# Reading an antibody interface on a bacterial heme-binding protein

The starting design is an antibody Fv modelled against a heme-binding protein from Pseudomonadota.

Target: MSRSIKRLAAGTAAAACLGLAGAAQADVFNQRMMSMELANDIAEAAVLACREKGHQTSAVVVDRAGNDRAVLRDNLAAVQTIQIAGDKARATVMSGTSSGNFRDNREDIRMEMNHVDGIIMLEGGLPIEVAGSMIGAVGVSGAPGGDLDEECAQAALDSVQERLDFAM

Starting design: VH: EVQLQQSGAELVRPGASVKLSCTASGFTSDSSYTHWVKQRPEQGLEWIGRIDLEEGSTRYAPKFQDKATITADTSSNTAYLQLSSLTSEDTAVYYCTRKDFSKDGRVDYWGQGTTLTVSS VL: DIQMTQTTSSLSASLGDRVTISCRASQDINGYLNWYQQKPDGTVKLLIYYADNLASGVPSRFSGSGSGTDYSLTISNLEQEDIATYFCQQVYSYPPTFGGGTKLEIK

Predicted complex (target, then binder):
């Protein structure tokens, strides 16, 4: 029987190790961290993008380690959407790709991953990248489908793209 | 048993539109997306987009966003690819494909391909 | 879009040989790479997904490896039925993109 969790862990470990980047010879390395202001602006832009489309959502921005940097819930969004949005963002940082791509390409391990706290294999999580390196993720929950949640997340990332580009 | 059956070859004039079909049968696992891929000898394989057959949600490659429209008929398990304002650049073989996941791993099923020729 | 490059477009080998086909991404794709086989009749088959997972029903002589930007498909004991064109595909970000293909012929 194949050990799908072993292969995911190897791939995820490689992604996590790349987040700690550095040559195999480096004992310490430098890592970019998003500011509170950037994280909050992304979360707010995502919630407002969904509101403009007629949906009440929550948005959660996490850093590369999966820790919350900003949490926003729209006025009428269900409280459960906070956890779901956060879990989409954490699935993104763990898998190294959007939560939708992770679900689409690794459904072979979905049953195992459903037992992991703090992630959910649903659309709506997108990486936040500077110079091609992931510095965190944004997750959105509360629209009628995960594809709509992801559209809001993408609109938020588009709204700050120049700031991400300027950060190098 | 498990298959994706595509519509037959098409010969069309520039400026026209065409609608290609892809019908799924025999699938036992839950797979939500049908993808469309274009193949030309000189430019290789290009992903066009995909559709969720049950929800109807779509996503397109930017290159095809104004060229392609993907739709579905859930009752017949059929996805459609409509191509508009045809030019010679649209001459290609078009494939539909679906992923199938099981506890023994993954299998991708591809249709047999539909040849589209755009001739002036 | 992420560009996928297969620098070897055509490759000849003898039965029983070990063959390696290379694929390079224009940016880190974190292992989100598939390998496909297309037979001369147009039939397409998934061989490898997520860089090194063997697809169901694929012979164990096929294997994948790589990380970051550099990936490889290896056929360890070439057989006549392996005459085909091999494509890599990244599925890290939309749109998924394919390499240009490597055509494998038997000497």
């Amino acid at each position: 029987m194949s050990r799908s969790i072993k292969r995911l862990a190897a791939g995820t470990a490689a992604a996590a190790c790349l987040g700690l980047a550095g040559a195999a010879q480096a004992d310490v390395f430098n890592q970019r961290m998003m500011s509170m202001e950037l994280a909050n602006d992304i979360a707010e832009a995502a919630v407002l993008a969904c509101r403009e489309k007629g949906h009440q959502t929550s948005a959660v921005v996490v850093d590369r380690a999966g820790n919350d940097r900003a949490v926003l819930r729209d006025n009428l969004a269900a409280v459960q959407t906070i956890q779901i949005a956060g879990d989409k963002a954490r699935a993104t940082v763990m898998s190294g790709t959007s939560s939708g791509n992770f679900r689409d390409n690794r459904e072979d391990i979905r049953m195992e991953m459903n037992h992991v706290d703090g992630i959910i294999m649903l659309e709506g999580g997108l990486p936040i990248e500077v110079a091609g390196s992931m510095i965190g993720a944004v997750g959105v929950s509360g629209a009628p489908g995960g594809d709509l949640d992801e559209e809001c997340a993408q609109a938020a990332l588009d709204s700050v793209q120049e700031r991400l580009d300027f950060a190098m | 048993e498990v298959q994706l059956q595509q519509s037959g070859a098409e010969l069309v004039r520039p400026g026209a539109s065409v609608k290609l079909s892809c019908t799924a049968s025999g699938f036992t696992s839950d797979s939500s997306y049908t993808h469309w891929v274009k193949q030309r000898p000189e430019q290789g394989l290009e992903w066009i987009g995909r559709i969720d057959l049950e929800e109807g949600s779509t996503r397109y490659a930017p290159k095809f966003q104004d060229k392609a429209t993907i739709t579905a008929d859930t009752s017949s398990n059929t996805a459609y690819l409509q191509l508009s304002s045809l030019t010679s650049e649209d001459t290609a073989v078009y494939y539909c494909t679906r992923k199938d996941f099981s506890k023994d791993g993954r299998v991708d099923y591809w249709g047999q391909g539909t040849t589209l020729t755009v001739s002036s | 879009d992420i560009q996928m490059t297969q620098t070897t477009s055509s490759l000849s080998a003898s039965l029983g040989d070990r063959v390696t086909i290379s694929c390079r991404a224009s940016q880190d794709i974190n292992g989100y790479l598939n390998w496909y086989q297309q037979k001369p009749d147009g039939t397409v088959k998934l061989l490898i997904y997520y860089a090194d997972n063997l697809a169901s029903g694929v012979p164990s002589r096929f294997s994948g490896s790589g990380s970051g930007t550099d990936y490889s498909l290896t056929i360890s004991n070439l057989e006549q039925e392996d005459i085909a064109t091999y494509f890599c595909q990244q599925v890290y970000s939309y749109p998924p993109t394919f390499g240009g293909g490597t055509k494998l012929e038997i000497k």

Numbering is sequential along each chain. Binder residues are marked VH or VL, and all others belong to the target. Nothing here was made or tested, so structures and outcomes alike are computed.

VL lies against the stretch from Ser95 to Asp108, with VL Tyr32 and VL Tyr92 packing on Thr97. VH Tyr33 rests on Asp104, while VH Arg50 and VH Arg59 form salt bridges with Glu123 and Glu150. Each trial is compared with the baseline, the best design so far.

## 1. VL V91I/S93R

In CDR-L3, VL Val91 packs on Asn105 and VL Ser93 grazes Asn101. What do two larger side chains do?

The pair ranks better and becomes the baseline. In a shifted pose, VL Ile91 adds backbone hydrogen bonds to Asn101 and Asn105, while VL Arg93 bonds to the Gly96 backbone and pairs with Glu129. Either swap could be responsible.

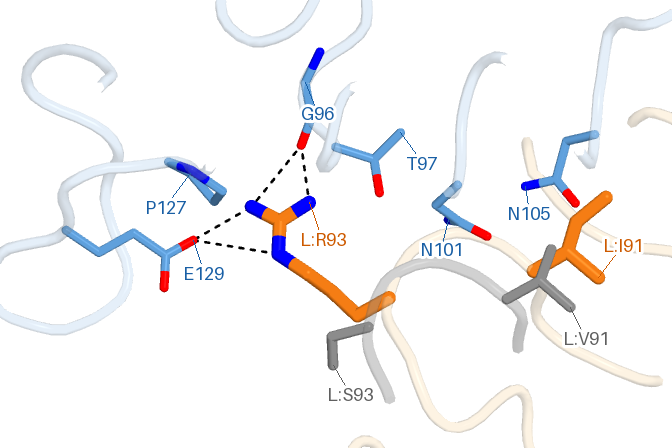
VL V91I/S93R near Gly96, Asn101, Asn105 and Glu129, with old side chains gray, new ones orange and target residues blue. The close-ups each come from a single predicted structure, whose polar contacts are dashed; the text follows the consensus of the predictions, so the two can differ.

## 2. VL Y94H

VL Tyr94 packs on Asn101 and hydrogen-bonds to Asp104. Can histidine fill that role?

Computed binding goes down sharply. The pose moves, and VL His94 only brushes Asn101. Its shorter side chain probably cannot reach Asp104.

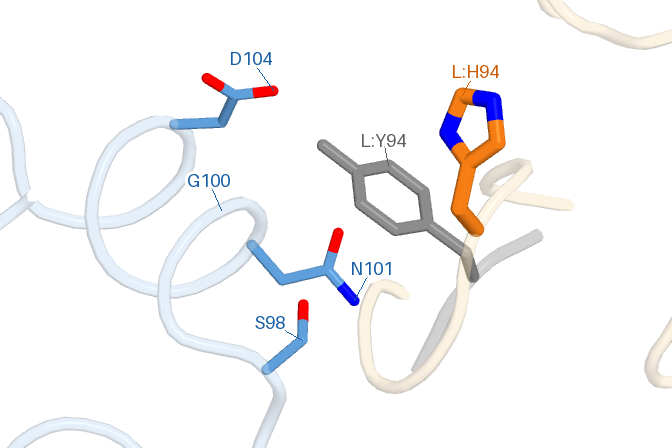
VL Y94H beside Asn101 and Asp104.

## 3. VL P96Y

VL Pro96, also in CDR-L3, has no steady target contact. How does tyrosine fare here?

It comes out ahead in the prediction and is kept. VL Tyr96 packs on Asn101 and hydrogen-bonds to it. A ring with a hydroxyl seems to suit this polar helix, although VL Tyr94 gives up its own packing there.

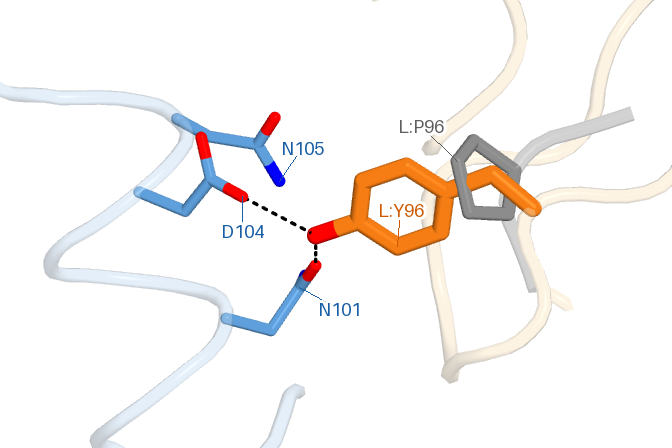
VL P96Y with Asn101, Asp104 and Asn105.

## 4. VH R106E/VL R93S

VH Arg106 in CDR-H3 grazes Asn105, and VL Arg93 pairs with Glu129. What follows from replacing both?

The predicted effect is positive, and both swaps carry forward. Neither new residue touches the target steadily, but VH Tyr33 and VH Arg50 gain bonds to Asp104, and VH Arg59 gains one to Glu123. Other contacts are lost, so the cause is unclear. The Glu129 salt bridge appears dispensable.

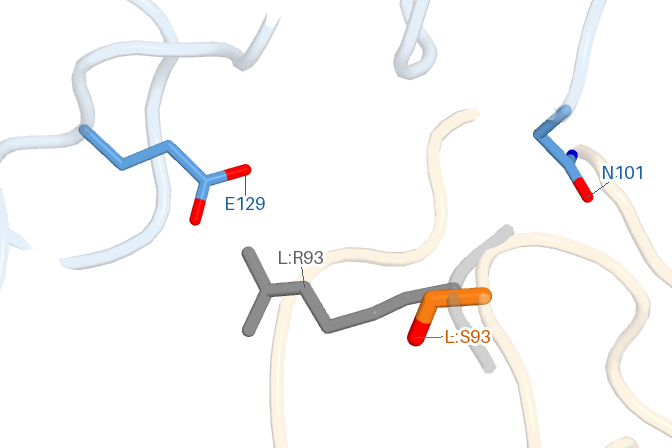
VL R93S near Asn101 and Glu129.

## 5. VH S31T/F101I

VH Ser31 in CDR-H1 hydrogen-bonds to Glu107, and VH Phe101 in CDR-H3 packs on Glu107 and Asp108. Do branched side chains fit?

This design ranks far worse. VH Thr31 keeps its bond, but VH Ile101 packs only on Asp108, and the shifted pose separates VH Ser32 and VH Tyr33 from Glu107. That loosening may explain the drop, though either swap could cause it.

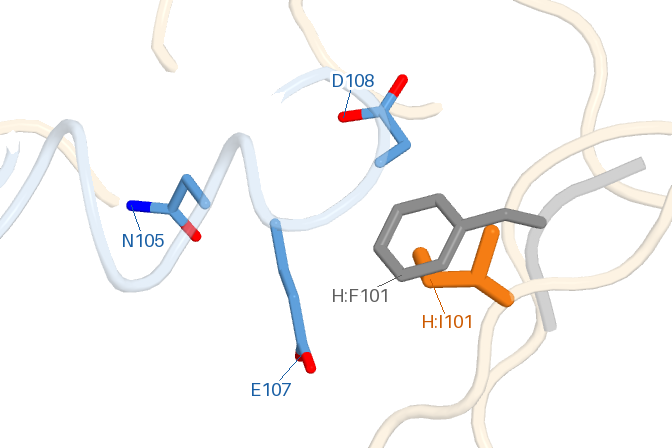
VH F101I beside Glu107 and Asp108.

## 6. VH Y33A

VH Tyr33 hydrogen-bonds to Arg103 and Asp104 and packs on Asp104 and Glu107. What happens with only a methyl group here?

The variant falls far behind in the prediction. VH Ala33 makes no steady contact, and the pose shifts. New salt bridges from VH Asp52 and VH Glu54 to Arg103 apparently cannot replace the ring and hydroxyl.

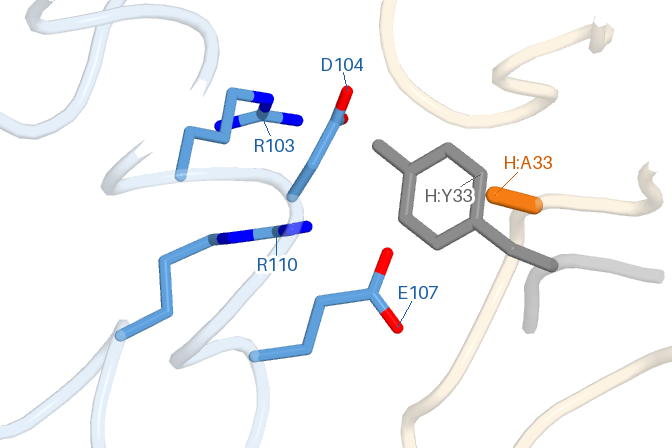
VH Y33A with Arg103, Asp104 and Glu107.

## 7. VL I91L/Y94F

VL Ile91 now bonds through its backbone to Asn101, and VL Tyr94 bonds to Asp104. Are close chemical relatives interchangeable with them?

Computed binding drops steeply. VL Phe94, lacking a hydroxyl, loses the Asp104 bond. VL Leu91 packs on Asn105 and moves its backbone bond there, while VL Tyr50 and VL Tyr96 lose their bonds to that residue. Both swaps may contribute.

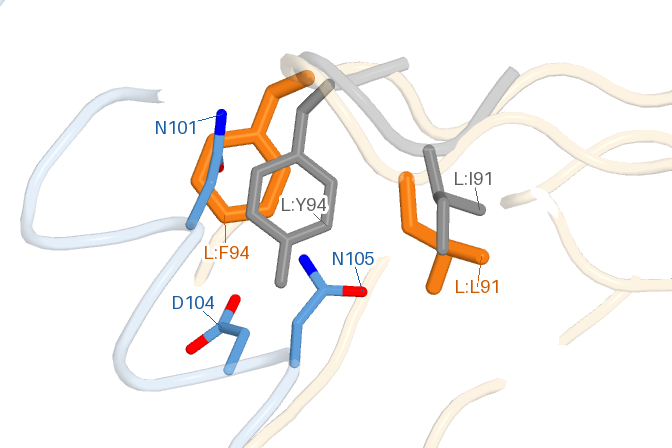
VL I91L/Y94F near Asn101, Asp104 and Asn105.

## 8. VH S32R

VH Ser32 holds Glu107 through backbone and side-chain hydrogen bonds. How does a positive charge do beside this glutamate?

The predicted effect is strongly negative. In a shifted pose, VH Arg32 packs on Glu107 without a salt bridge and lies near Arg103 and Arg110. VH Ser31 also loses its bond. Bulk and charge repulsion are plausible causes.

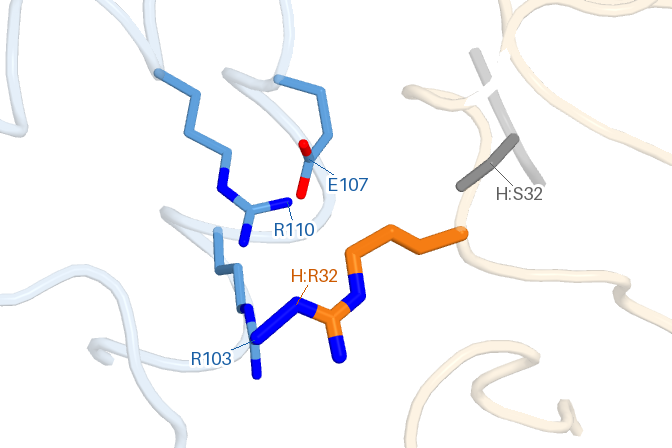
VH S32R among Arg103, Glu107 and Arg110.

## 9. VH Y33F/VL S93P

VH Tyr33 uses both ring and hydroxyl around Asp104, while VL Ser93 has no steady contact. What if both become nonpolar?

The pair ranks much worse. VH Phe33 still packs on Asp104 but loses both hydrogen bonds and the Glu107 packing. The missing hydroxyl is a likely cause, though VL Pro93, which makes no steady contact, might strain its loop.

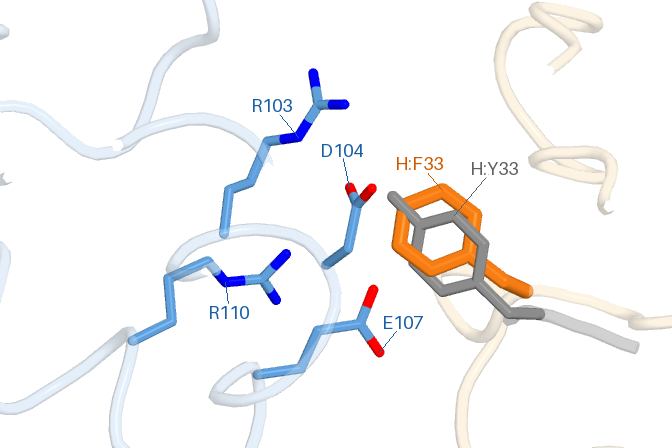
VH Y33F with Arg103, Asp104 and Glu107.

## 10. VH S31Y/S32T

Both VH serines hydrogen-bond to Glu107. Can larger hydroxyl-bearing residues do likewise?

They come out far behind in the prediction. The pose shifts, VH Tyr31 merely packs on Glu107, and VH Thr32 has no steady contact. Hydroxyl placement probably matters as much as its presence.

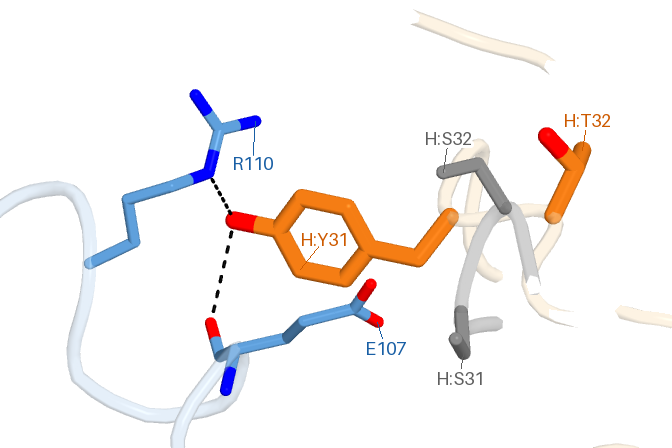
VH S31Y/S32T near Glu107 and Arg110, with the old binder laid onto the new pose.

## 11. VH F101V/VL I91K

VH Phe101 packs on Glu107 and Asp108, and the VL Ile91 backbone bonds to Asn101. What comes of shrinking one and charging the other?

Computed binding goes down. VH Val101 keeps both packing partners, and VL Lys91 pairs with Asp104 while its backbone bond moves to Asn105. The pose shifts, however, weakening CDR-H1's hold on Asp104 and Glu107, which may outweigh the new salt bridge.

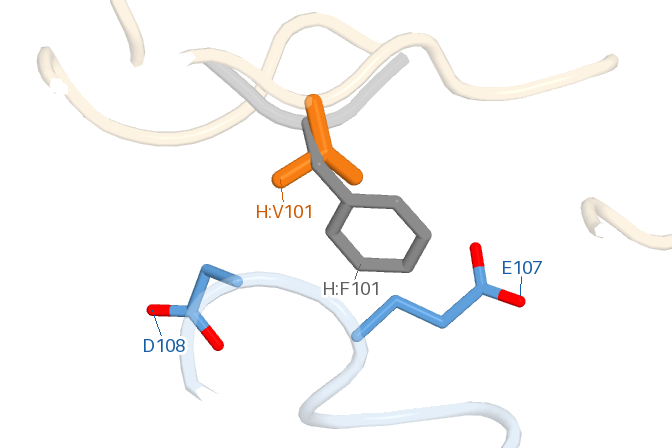
VH F101V beside Glu107 and Asp108, with the old binder laid onto the new pose.

## 12. VH S32D/VL Y96P

VH Ser32 bonds to Glu107, and VL Tyr96 now bonds to both Asn101 and Asn105. How do an acid and the original proline fare?

The design ranks far worse, and no reliable pose emerges from which to read contacts. Aspartate might repel Glu107, and proline cannot supply tyrosine's hydrogen bonds, but both explanations are conjecture.

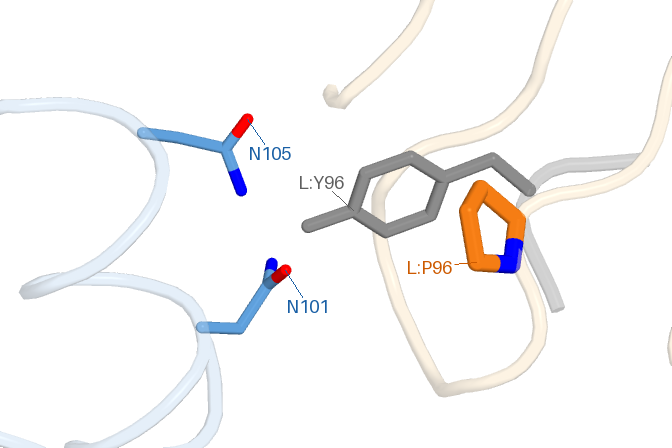
VL Y96P near Asn101 and Asn105.

## 13. VH S31E/R59W

VH Ser31 bonds to Glu107, and VH Arg59 in CDR-H2 bridges Glu123 and Glu150. What does altering the charge at both sites do?

The predicted effect is heavily negative, with the pose too uncertain to interpret. Plausibly, glutamate is unwelcome beside Glu107, and tryptophan cannot replace the salt bridges.

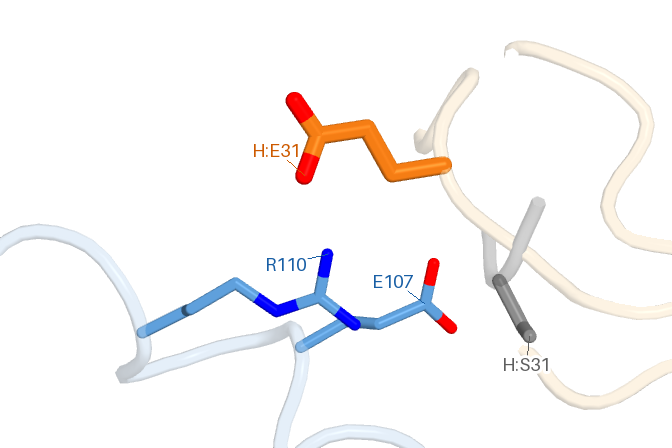
VH S31E near Glu107 and Arg110, with the variant laid onto the earlier design's pose.

## 14. VH Y33S

VH Tyr33 contacts Arg103, Asp104 and Glu107. Is a hydroxyl without the ring enough?

Computed binding falls a long way. VH Ser33 still bonds to Asp104, but the packing and the Arg103 bond disappear as the pose shifts. Together with the alanine and phenylalanine variants, this suggests that ring and hydroxyl both matter.

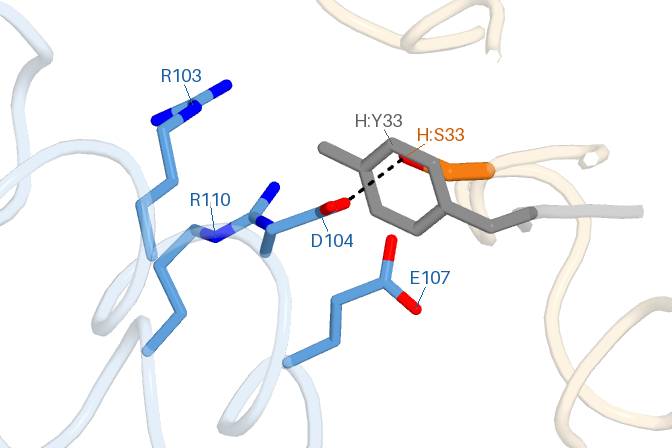
VH Y33S with Arg103, Asp104 and Glu107.

## 15. VL I91M

VL Ile91 bonds to Asn101 through its backbone alone. Does its side-chain shape matter?

Methionine ranks far worse. The pose shifts, the backbone bond moves to Asn105, and VL Tyr50 and VL Tyr96 lose their bonds there. Leucine and lysine show the same backbone switch, so isoleucine's branching near the backbone may help position the loop.

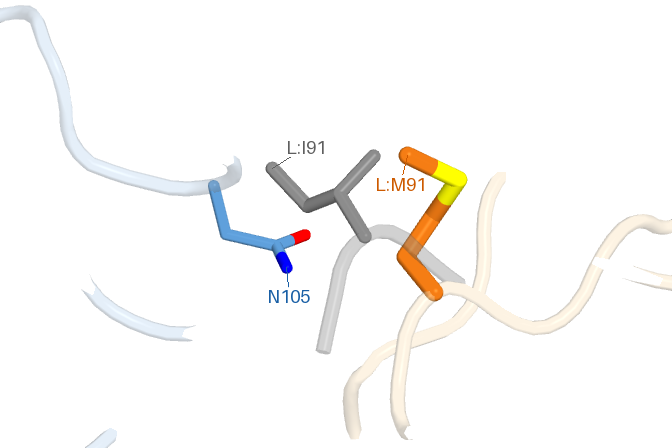
VL I91M beside Asn105.

## What this target wants

The best design comes from trial 4 and carries VH R106E and VL V91I/P96Y, with VL Ser93 restored. It ranks far better than the start, and its predicted interface is confident.

Final design: VH: EVQLQQSGAELVRPGASVKLSCTASGFTSDSSYTHWVKQRPEQGLEWIGRIDLEEGSTRYAPKFQDKATITADTSSNTAYLQLSSLTSEDTAVYYCTRKDFSKDGEVDYWGQGTTLTVSS VL: DIQMTQTTSSLSASLGDRVTISCRASQDINGYLNWYQQKPDGTVKLLIYYADNLASGVPSRFSGSGSGTDYSLTISNLEQEDIATYFCQQIYSYPYTFGGGTKLEIK

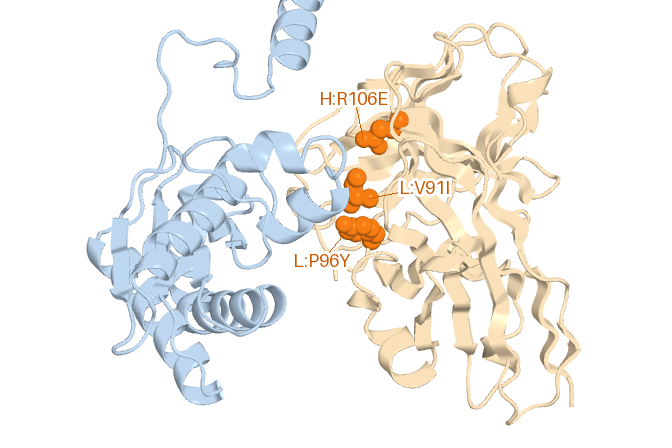
The final complex, with the target pale blue, the binder pale orange and side chains that differ from the start as orange spheres.

The predictions favor tyrosines against the target's polar Asn101–Asn105 stretch: VH Tyr33 for Arg103 and Asp104, VL Tyr94 for Asp104, and VL Tyr96 for both asparagines. They also favor isoleucine at VL 91 and small hydrogen-bonding serines at VH 31 and 32, facing Glu107.

VH Phe101 on Glu107 and Asp108, and VH Arg59 between Glu123 and Glu150, look worth keeping, though neither is changed alone. VL Tyr32 and VL Tyr92 on Thr97, and VH Arg50 on Asp104, support the modelled interface but are never varied.

The predictions argue against shrinking the tyrosines at VH 33 and VL 94 or removing their hydroxyls, putting bulk or charge at VH 31 and 32, and placing long, unbranched side chains at VL 91. An extra salt bridge appears to be poor compensation for disturbing these hydrogen bonds.